Q: What chemical problem does this site pose for an antibody? The target is a bacterial glyoxalase-like domain protein, and the binder is an antibody Fv, a paired heavy-chain and light-chain variable domain.

A: The site mixes surfaces that want different things. Loops rich in glycine and alanine offer little side chain to grip but plenty of exposed backbone. Nearby are greasy phenylalanines, and charged residues that could take a partner. A binder has to satisfy all of these at once. All structures and outcomes here are model predictions, so experiments could show something different.

Q: These are the sequences, with each chain numbered sequentially from its first residue.
Target: MFDHVIKVAFVVEDVAQAVEFYTQTLDLEVEARYPSGAGQGEDFVFLKSKTIYVELLPRKAMGGAPVGFHHLAFKADNVDTRLAELKRRGATITAEAFDAGVGGIRLGDFEGPGGVLLRLFSKPGL
Starting antibody, the first incumbent: VH: EVQLVESGGGLVQPGGSLRLSCAASGFTIKYGFMHWVRQAPGKGLEWLGEISPRAGETDYADSVKGRFTISADTSKNTAYLQMNSLRAEDTAVYYCARSGFSYGGRALQYWGQGTLVTVSS VL: DIQMTQSPSSLSASVGDRVTITCRASQDIIYFLAWYQQKPGKAPKLLIYSASTLQSGVPSRFSGSGSGTDFTLTISSLQPEDFATYYCQQYYDLPFTFGQGTKVEIK

Co-folded model of the target and the binder:
């Protein structure tokens, strides 16, 4: 039982260029930036839309993962409980519940059909 | 339950080669990173390198670059460390470890038990 | 490469003592700092990540603080099972690097 899709995440080659596109061309707003560990300007960026967030993942922080779609995230009031229920329903858990260490964000990952990466997500105020 | 099990350690002569395996269970290695870390007898920890199995991208510490190769087989849920041109200073316990792809998840959350490699004539 | 320097290299303490271990990075690593505990013959175990976030299942007597270049691991009341070697590790930039370790021994 999930509230909704809250975020789509994309790997990008150039974070600054991507931010410029989403803000200048699409009128989205940067809601948050979190350092990724890949150096200056290589942040995880949350862009606010009317309904869901767009997250930009710097390719340098993603082990050279392909540019493009990376995962969908679903809002969960309690990531731990929801992840346990997904496991009971037969989902393959790819990451047990953990705190991101930034923004009060808690995460847990599972695999969808075709090997797509899916994420449970909670953040204070969302 | 997440488990990582290393195998393939043993005695090898200087200049020789050895291949270590790291079999994962309780998660799919496709997402995140697999790492190799070694510890020489009585010494500290040394990060050797990582692989993103999804992307096939690797990175290595300078001490092993050109001699060691990390690979992964997602169909077997296993990472590998190919060690060539082995030297006495490569004698260590070799650990595999797993991290996620973002935020604090990049820390080495899960570790195997280690496998001993001894390089001696 | 980012060098990680731990202090002290070893210390002796009694059960119930407050223990503090420091770790200094050679450059700004923001909060991308982890602490590991290793007992003889065992693999390291993650205690703290993101400088101050406690790993699941780790007792609350462990805490981490700091940002930038200076970091601290604190054990508020040392227990018999806490006698071990502790390593800090940066995961800000490749190659990832560890401190040299701090051995905590029974006094």
């Amino acid at each position: 039982m999930f509230d909704h899709v809250i975020k789509v995440a994309f790997v990008v080659e150039d974070v600054a260029q991507a931010v410029e596109f989403y803000t200048q061309t699409l009128d989205l707003e940067v809601e948050a930036r979190y350092p990724s560990g890949a150096g200056q300007g290589e942040d995880f960026v949350f862009l606010k839309s009317k309904t869901i967030y767009v997250e930009l993942l710097p390719r340098k922080a993603m082990g050279g993962a392909p540019v493009g779609f990376h995962h969908l995230a679903f809002k969960a009031d309690n990531v731990d409980t929801r992840l346990a229920e997904l496991k009971r329903r037969g989902a393959t858990i790819t990451a047990e519940a953990f705190d991101a260490g930034v923004g009060g964000i808690r995460l847990g990952d599972f695999e969808g059909p075709g090997g797509v990466l899916l994420r449970l997500f909670s953040k204070p105020g969302l | 339950e997440v488990q990582l099990v290393e195998s393939g350690g043993g005695l090898v002569q200087p200049g020789g080669s050895l291949r270590l395996s790291c079999a994962a269970s309780g998660f799919t290695i496709k997402y995140g990173f697999m790492h190799w870390v070694r510890q020489a007898p009585g010494k500290g920890l040394e990060w050797l390198g990582e692989i993103s199995p999804r992307a096939g991208e690797t990175d290595y510490a300078d001490s092993v670059k050109g001699r060691f190769t990390i690979s992964a087989d997602t169909s077997k849920n296993t990472a590998y460390l190919q060690m060539n041109s082995l030297r006495a200073e490569d004698t260590a316990v070799y650990y595999c470890a797993r991290s996620g792809f973002s935020y604090g998840g990049r820390a080495l959350q899960y570790w195997g038990q280690g496998t001993l490699v001894t390089v001696s004539s | 490469d980012i060098q990680m320097t731990q202090s002290p290299s070893s210390l002796s303490a009694s059960v119930g003592d407050r223990v503090t271990i420091t770790c200094r990075a050679s450059q700004d690593i923001i909060y991308f700092l982890a602490w590991y505990q290793q007992k003889p013959g065992k693999a390291p175990k993650l205690l703290i990540y993101s400088a101050s976030t406690l790993q699941s299942g780790v007792p609350s007597r462990f805490s981490g603080s700091g940002s930038g270049t200076d970091f601290t691991l604190t054990i508020s009341s040392l227990q018999p099972e806490d006698f071990a070697t502790y390593y800090c590790q940066q995961y800000y930039d490749l190659p990832f690097t560890f401190g040299q370790g701090t051995k905590v021994e029974i006094k």

Q: Does combining heavy-chain Arg54 to Lys, Glu57 to Asp and Phe101 to Tyr give better predicted affinity than the incumbent has?

A: No, far poorer predicted affinity, so the incumbent stays. In it, heavy-chain Arg54 hydrogen-bonds to target His70, Glu57 forms a salt bridge with target Arg59, and Phe101 packs against target Met62, His70, His71, Leu117 and Arg119. The model finds no placement it trusts for the variant, so there are no new contacts to compare. All three mutations keep the general character of the side chain, yet together they fail, and the blame can't be divided.

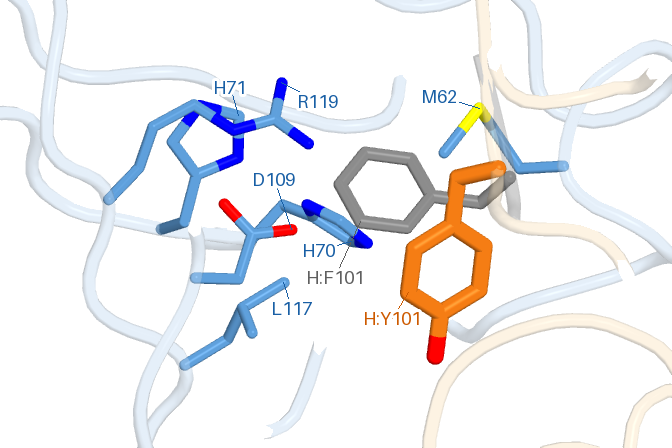
Heavy-chain Phe101 to Tyr, with the old side chain in gray, the new one in orange and target residues, including Met62, His70 and Leu117, in blue. These views use one predicted model apiece and draw its polar contacts as dashes; the description keeps to bonds found in a majority of the models.

Q: How is binding predicted to shift, if at all, with heavy-chain Ala55 to Leu, heavy-chain Phe101 to Pro and light-chain Tyr92 to Phe together?

A: It is predicted to shift sharply downward, and the incumbent stays. There, heavy-chain Ala55 packs on target Gly64, Phe101 covers the Met62 and histidine patch, and light-chain Tyr92 rests on target Gly37. The variant again has no reliable modelled pose. Proline lacks the aromatic ring of Phe101, which may contribute, but no single mutation is isolated.

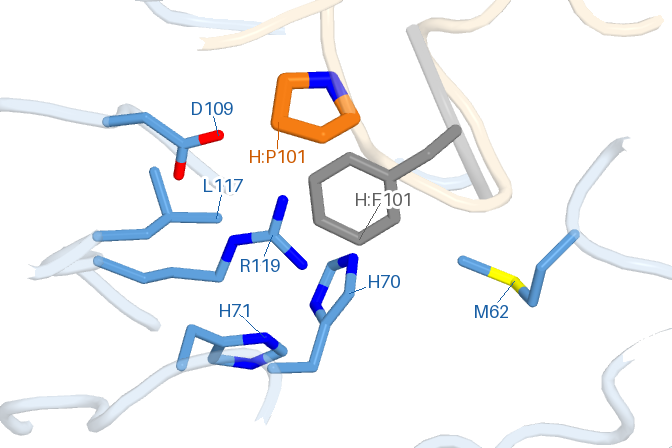
Heavy-chain Phe101 to Pro, shown with target residues including Met62, His70, His71 and Leu117.

Q: Is the variant with heavy-chain Ala55 to Val, on its own, predicted to bind the target weaker than the incumbent, or stronger?

A: Probably neither; the prediction is roughly equal, and the incumbent is kept. The contact moves from target Gly64 to Ala65 and Pro66. Heavy-chain Arg106 gains a hydrogen bond to the backbone of target Ala61, while heavy-chain Arg54 loses its bond to His70 and light-chain Thr53 loses its packing on Asp99. The gains and losses may simply offset each other.

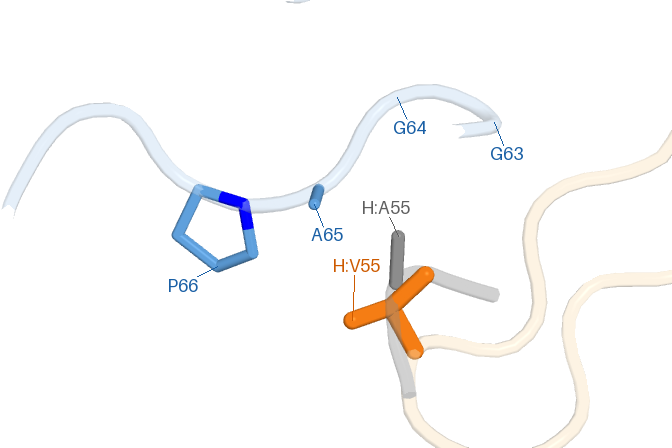
Heavy-chain Ala55 to Val, beside target Gly63, Gly64, Ala65 and Pro66.

Q: Does light-chain Leu94 to Phe give better predicted affinity than the incumbent has?

A: Yes, better predicted affinity, and this variant becomes the incumbent. Oddly, neither Leu94 nor Phe94 holds a steady contact with the target here. Elsewhere, heavy-chain Arg106 gains a hydrogen bond to the backbone of target Ala61, while some packing by heavy-chain Phe101 and Ser102 and light-chain Thr53 is lost. These contacts don't explain the gain.

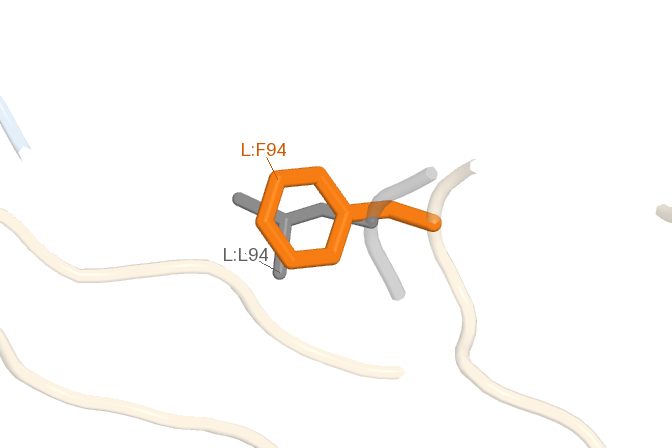
Light-chain Leu94 to Phe, with no target residue close enough to be drawn.

Q: With Phe94 carried forward, how is binding predicted to shift with heavy-chain Arg54 to Tyr?

A: It isn't predicted to shift noticeably, so the incumbent stays. Arg54 has only a marginal contact with target Pro66 in this incumbent, whereas Tyr54 packs on Ala65 and Pro66. Against that, heavy-chain Tyr31 loses its hydrogen bond to target Glu111, and heavy-chain Glu1 comes near target Glu96, a like charge. The extra aromatic packing may be cancelled by those changes.

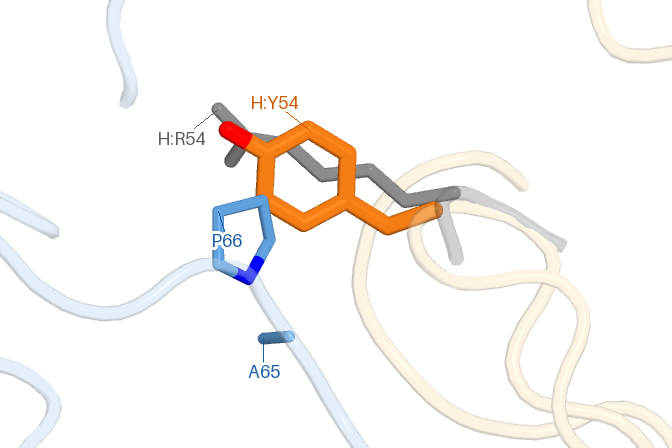
Heavy-chain Arg54 to Tyr, next to target Ala65 and Pro66.

Q: Is the variant with heavy-chain Tyr103 to Ser predicted to bind weaker than the incumbent, or stronger?

A: Weaker, most likely, and by a large predicted margin; the incumbent stays. Tyr103 packs against target Tyr34, Phe44, Phe46, Ala100 and Leu107 and hydrogen-bonds to target Glu55. The model has no trustworthy pose for the serine variant. Since this is a single mutation, the loss belongs to it: serine is polar but small, and probably can't replace the broad aromatic contact.

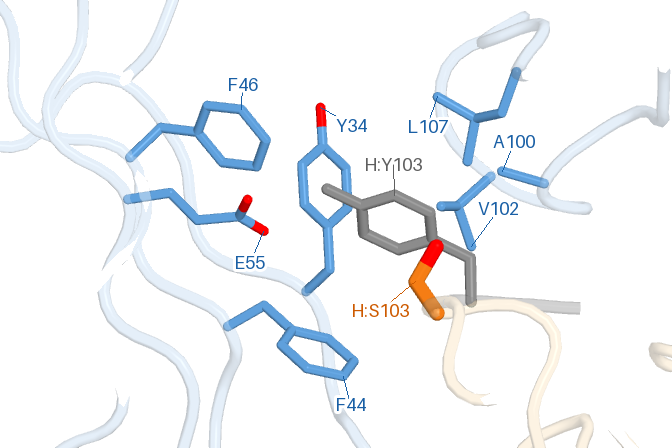
Heavy-chain Tyr103 to Ser, among target residues including Phe44, Phe46, Glu55 and Ala100.

Q: Does the trio of heavy-chain Thr28 to Gln, Phe33 to Ala and Tyr110 to Arg improve predicted affinity over the incumbent?

A: No, the predicted affinity is far poorer, and the incumbent stays. Thr28 and Tyr110 make only faint contacts, with target Ile93 and Thr94 and with target Glu96 respectively. Phe33 does more, packing on Met62 and Gly63. Losing that ring is a plausible cost, but the variant has no dependable pose and the three mutations arrive together.

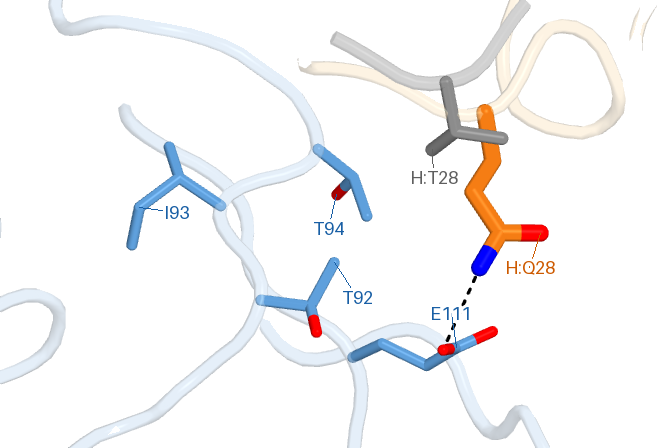
Heavy-chain Thr28 to Gln, near target Thr92, Ile93, Thr94 and Glu111.

Q: How is binding predicted to shift with light-chain Tyr91 to Asp?

A: Upward, by the model's estimate, and Asp91 joins Phe94 in the new incumbent. Neither Tyr91 nor Asp91 steadily touches the target here. Heavy-chain Phe101 gains packing on target His71 and a hydrogen bond from its backbone to Arg119. Heavy-chain Ser102 exchanges its bond to Arg119 for one to the backbone of Ala100, and light-chain Tyr92 leaves Gly37. That mixed picture doesn't account for the improvement.

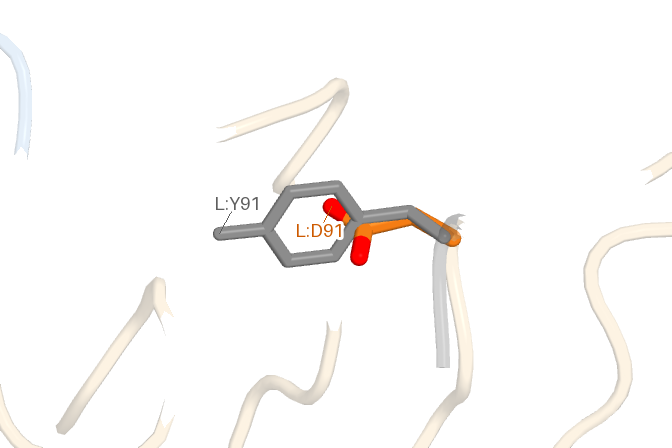
Light-chain Tyr91 to Asp, with no target residue close enough to be drawn.

Q: Is the variant joining heavy-chain Gly26 to Pro, Arg98 to Leu and Ser102 to Ile predicted to bind weaker than the incumbent, or stronger?

A: Far weaker, by the prediction, so the incumbent stays. Position 26 keeps the same faint touch on target Ile93. Leu98 loses the hydrogen bond Arg98 makes to the backbone of target Thr94, and Ile102 loses the one Ser102 makes to the backbone of Ala100, leaving only a slight contact with Phe98. Swapping polar side chains for greasy ones may explain part of the drop, though their shares can't be separated.

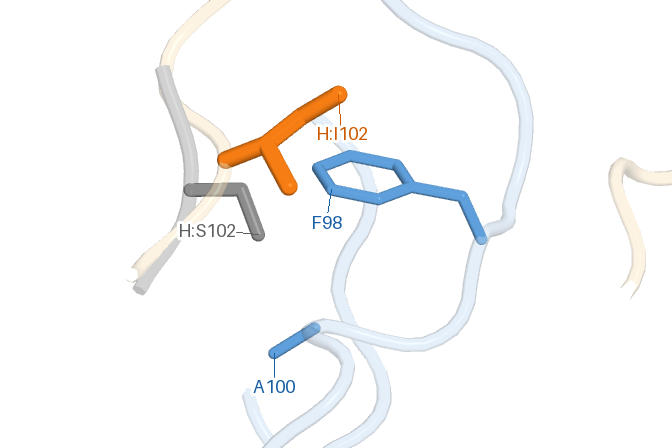
Heavy-chain Ser102 to Ile, with target Phe98 and Ala100.

Q: Does heavy-chain Ser52 to Asp alone give better predicted affinity than the incumbent has?

A: No, far poorer predicted affinity, and the incumbent stays. Ser52 packs on target Gly63 and hydrogen-bonds to its backbone. With Asp52 no convincing pose emerges. The added negative charge may not suit this particular arrangement.

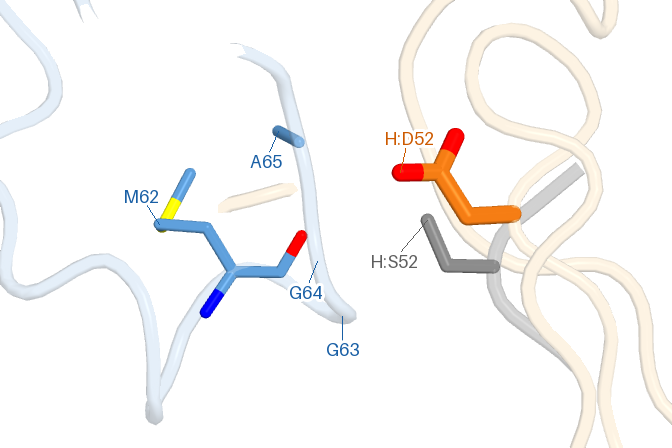
Heavy-chain Ser52 to Asp, near target Met62, Gly63, Gly64 and Ala65.

Q: How is binding predicted to shift with heavy-chain Arg106 to Leu, light-chain Tyr31 to Trp and light-chain Ser50 to Leu together?

A: Strongly downward, as predicted, and the incumbent stays. Heavy-chain Arg106 hydrogen-bonds to the backbone of target Ala61, light-chain Tyr31 packs on Pro35 and Val102, and light-chain Ser50 packs on Gly101. Leucine's side chain can't replace the arginine's hydrogen bond, a possible factor. The variant's pose is unreliable, however, and nothing isolates the culprit.

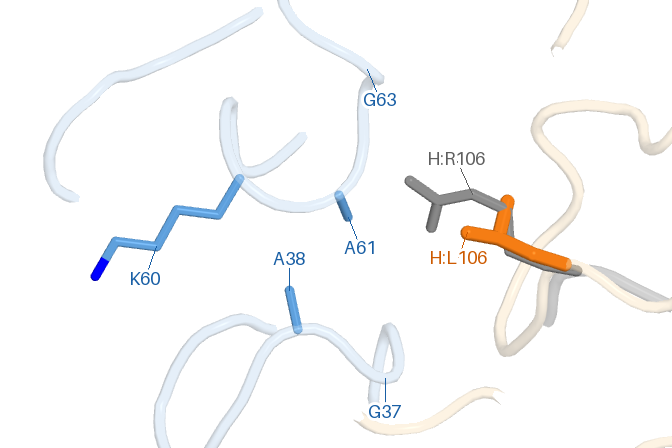
Heavy-chain Arg106 to Leu, near target residues including Ala38, Lys60 and Ala61.

Q: Is the variant with heavy-chain Tyr31 to Lys predicted to bind weaker than the incumbent, or stronger?

A: Much weaker, according to the model; the incumbent stays. Tyr31 packs on target Thr94 and Leu117 and hydrogen-bonds to Glu111 and to the backbone of Gly115. Lys31 keeps no steady contact, and the whole modelled pose moves. Lysine's positive charge might seem suited to Glu111, but it brings no aromatic ring, which may be the greater loss.

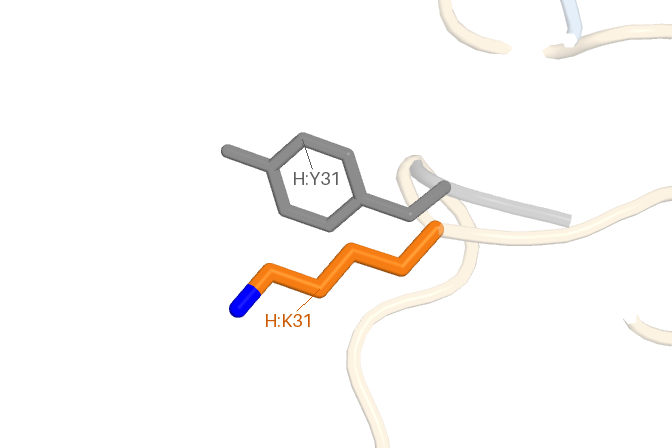
Heavy-chain Tyr31 to Lys, with the old binder laid onto the new pose and no target residue close enough to be drawn.

Q: Does light-chain Tyr49 to Phe give better predicted affinity than the incumbent has?

A: No, about equal predicted affinity, so the incumbent stays. Tyr49 packs on target Asp99 and hydrogen-bonds to its backbone. Phe49 gives up that bond but still packs on Asp99 and adds Gly101. Retained aromatic packing may make up for the missing hydroxyl.

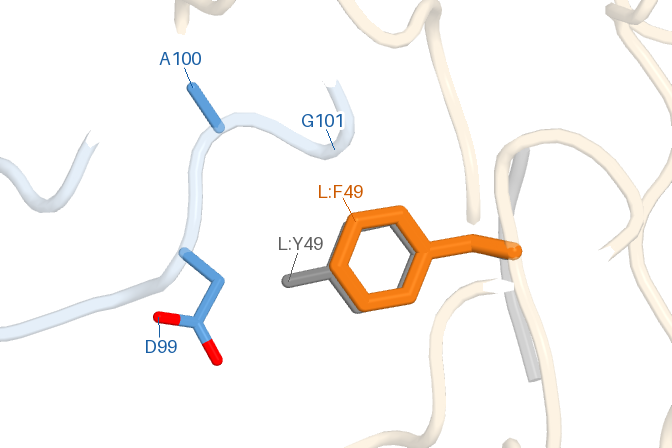
Light-chain Tyr49 to Phe, beside target Asp99, Ala100 and Gly101.

Q: How is binding predicted to shift when heavy-chain Ile29 to Arg, Ser52 to Asp and Arg54 to Tyr are combined?

A: It is predicted to shift upward, and all three enter the incumbent. The pose moves as well. Arg29 now packs on target Ala95, Asp52 packs on Gly63 and hydrogen-bonds to the backbone of Gly64, and Tyr54 packs on Gly64. Heavy-chain Tyr31 leaves Thr94, Glu111 and Gly115 for Gly64 and Ala65. Asp52 fared badly alone, so its new setting probably matters, but which partner helps is unresolved.

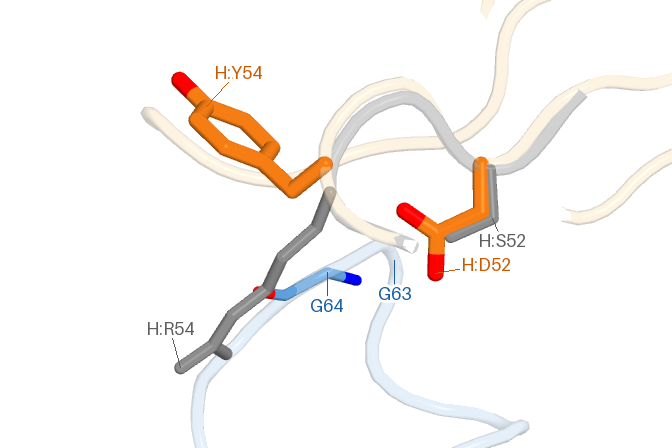
Heavy-chain Ser52 to Asp and Arg54 to Tyr, with the old binder laid onto the new pose near target Gly63 and Gly64.

Q: Is the variant with heavy-chain Gly105 to Leu, light-chain Ile30 to Met and light-chain Thr53 to Val predicted to bind weaker than the incumbent, or stronger?

A: Far weaker, the model expects, and the incumbent stays. Leu105 trades a faint touch on target Ser36 for one on Ala100, Met30 packs more firmly on Pro35, and Val53 keeps Asp99 but loses Gly101. Elsewhere, light-chain Tyr92 loses its backbone pairing with Ala38 and Gly39, and Phe94 loses its packing on Ala38. Those losses fit the decline, but no one mutation can be blamed.

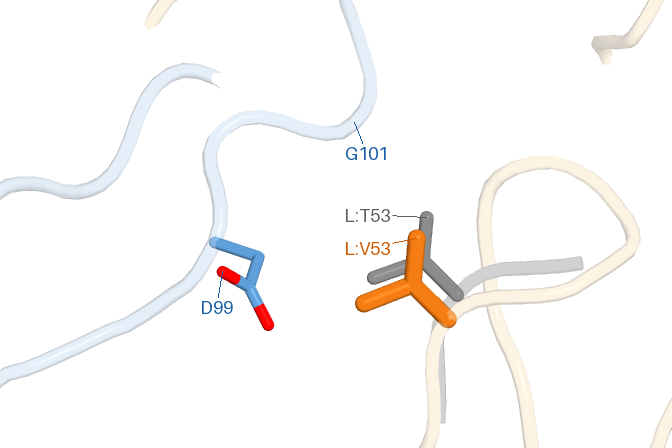
Light-chain Thr53 to Val, with target Asp99 and Gly101.

Q: Which design finishes as the overall best?

A: The incumbent carrying heavy-chain Ile29 to Arg, Ser52 to Asp and Arg54 to Tyr, plus light-chain Tyr91 to Asp and Leu94 to Phe. It is predicted to bind far better than the starting antibody.
Final antibody: VH: EVQLVESGGGLVQPGGSLRLSCAASGFTRKYGFMHWVRQAPGKGLEWLGEIDPYAGETDYADSVKGRFTISADTSKNTAYLQMNSLRAEDTAVYYCARSGFSYGGRALQYWGQGTLVTVSS VL: DIQMTQSPSSLSASVGDRVTITCRASQDIIYFLAWYQQKPGKAPKLLIYSASTLQSGVPSRFSGSGSGTDFTLTISSLQPEDFATYYCQQDYDFPFTFGQGTKVEIK

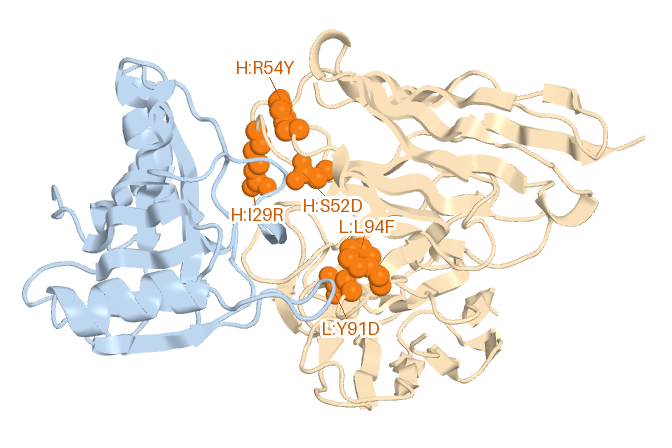
The whole final complex, with the target in pale blue, the binder in pale orange and the side chains that differ from the start as orange spheres.

Q: What, then, does this target want from a binder?

A: The predictions favor tyrosine at heavy-chain 103, packing on target Phe44 and Phe46 and bonding to Glu55; serine there is the clearest thing to avoid. Heavy-chain 31 favors tyrosine over lysine, even though its partners change with the pose. Light-chain 49 accepts tyrosine or phenylalanine, which suggests that the aromatic ring matters more than the hydroxyl.

Around target Gly63 and Gly64, small or polar side chains that reach the backbone suit the site, but context rules: Asp52 is favored only in the company of Arg29 and Tyr54. Heavy-chain 54 accepts arginine or tyrosine, and 55 accepts alanine or valine. In the final model, heavy-chain Glu57 pairs with target Arg59, heavy-chain Arg106 bonds to the backbone of Lys60, and light-chain Tyr92 pairs through its backbone with Ala38 and Gly39. These are sensible to preserve, though no variant tests any of them alone.

Light-chain Asp91 and Phe94 are each favored, for reasons the contacts leave largely open. Finally, be wary of replacing several contact residues at once: most such groups are predicted to fare badly here, and they hide which change did the harm.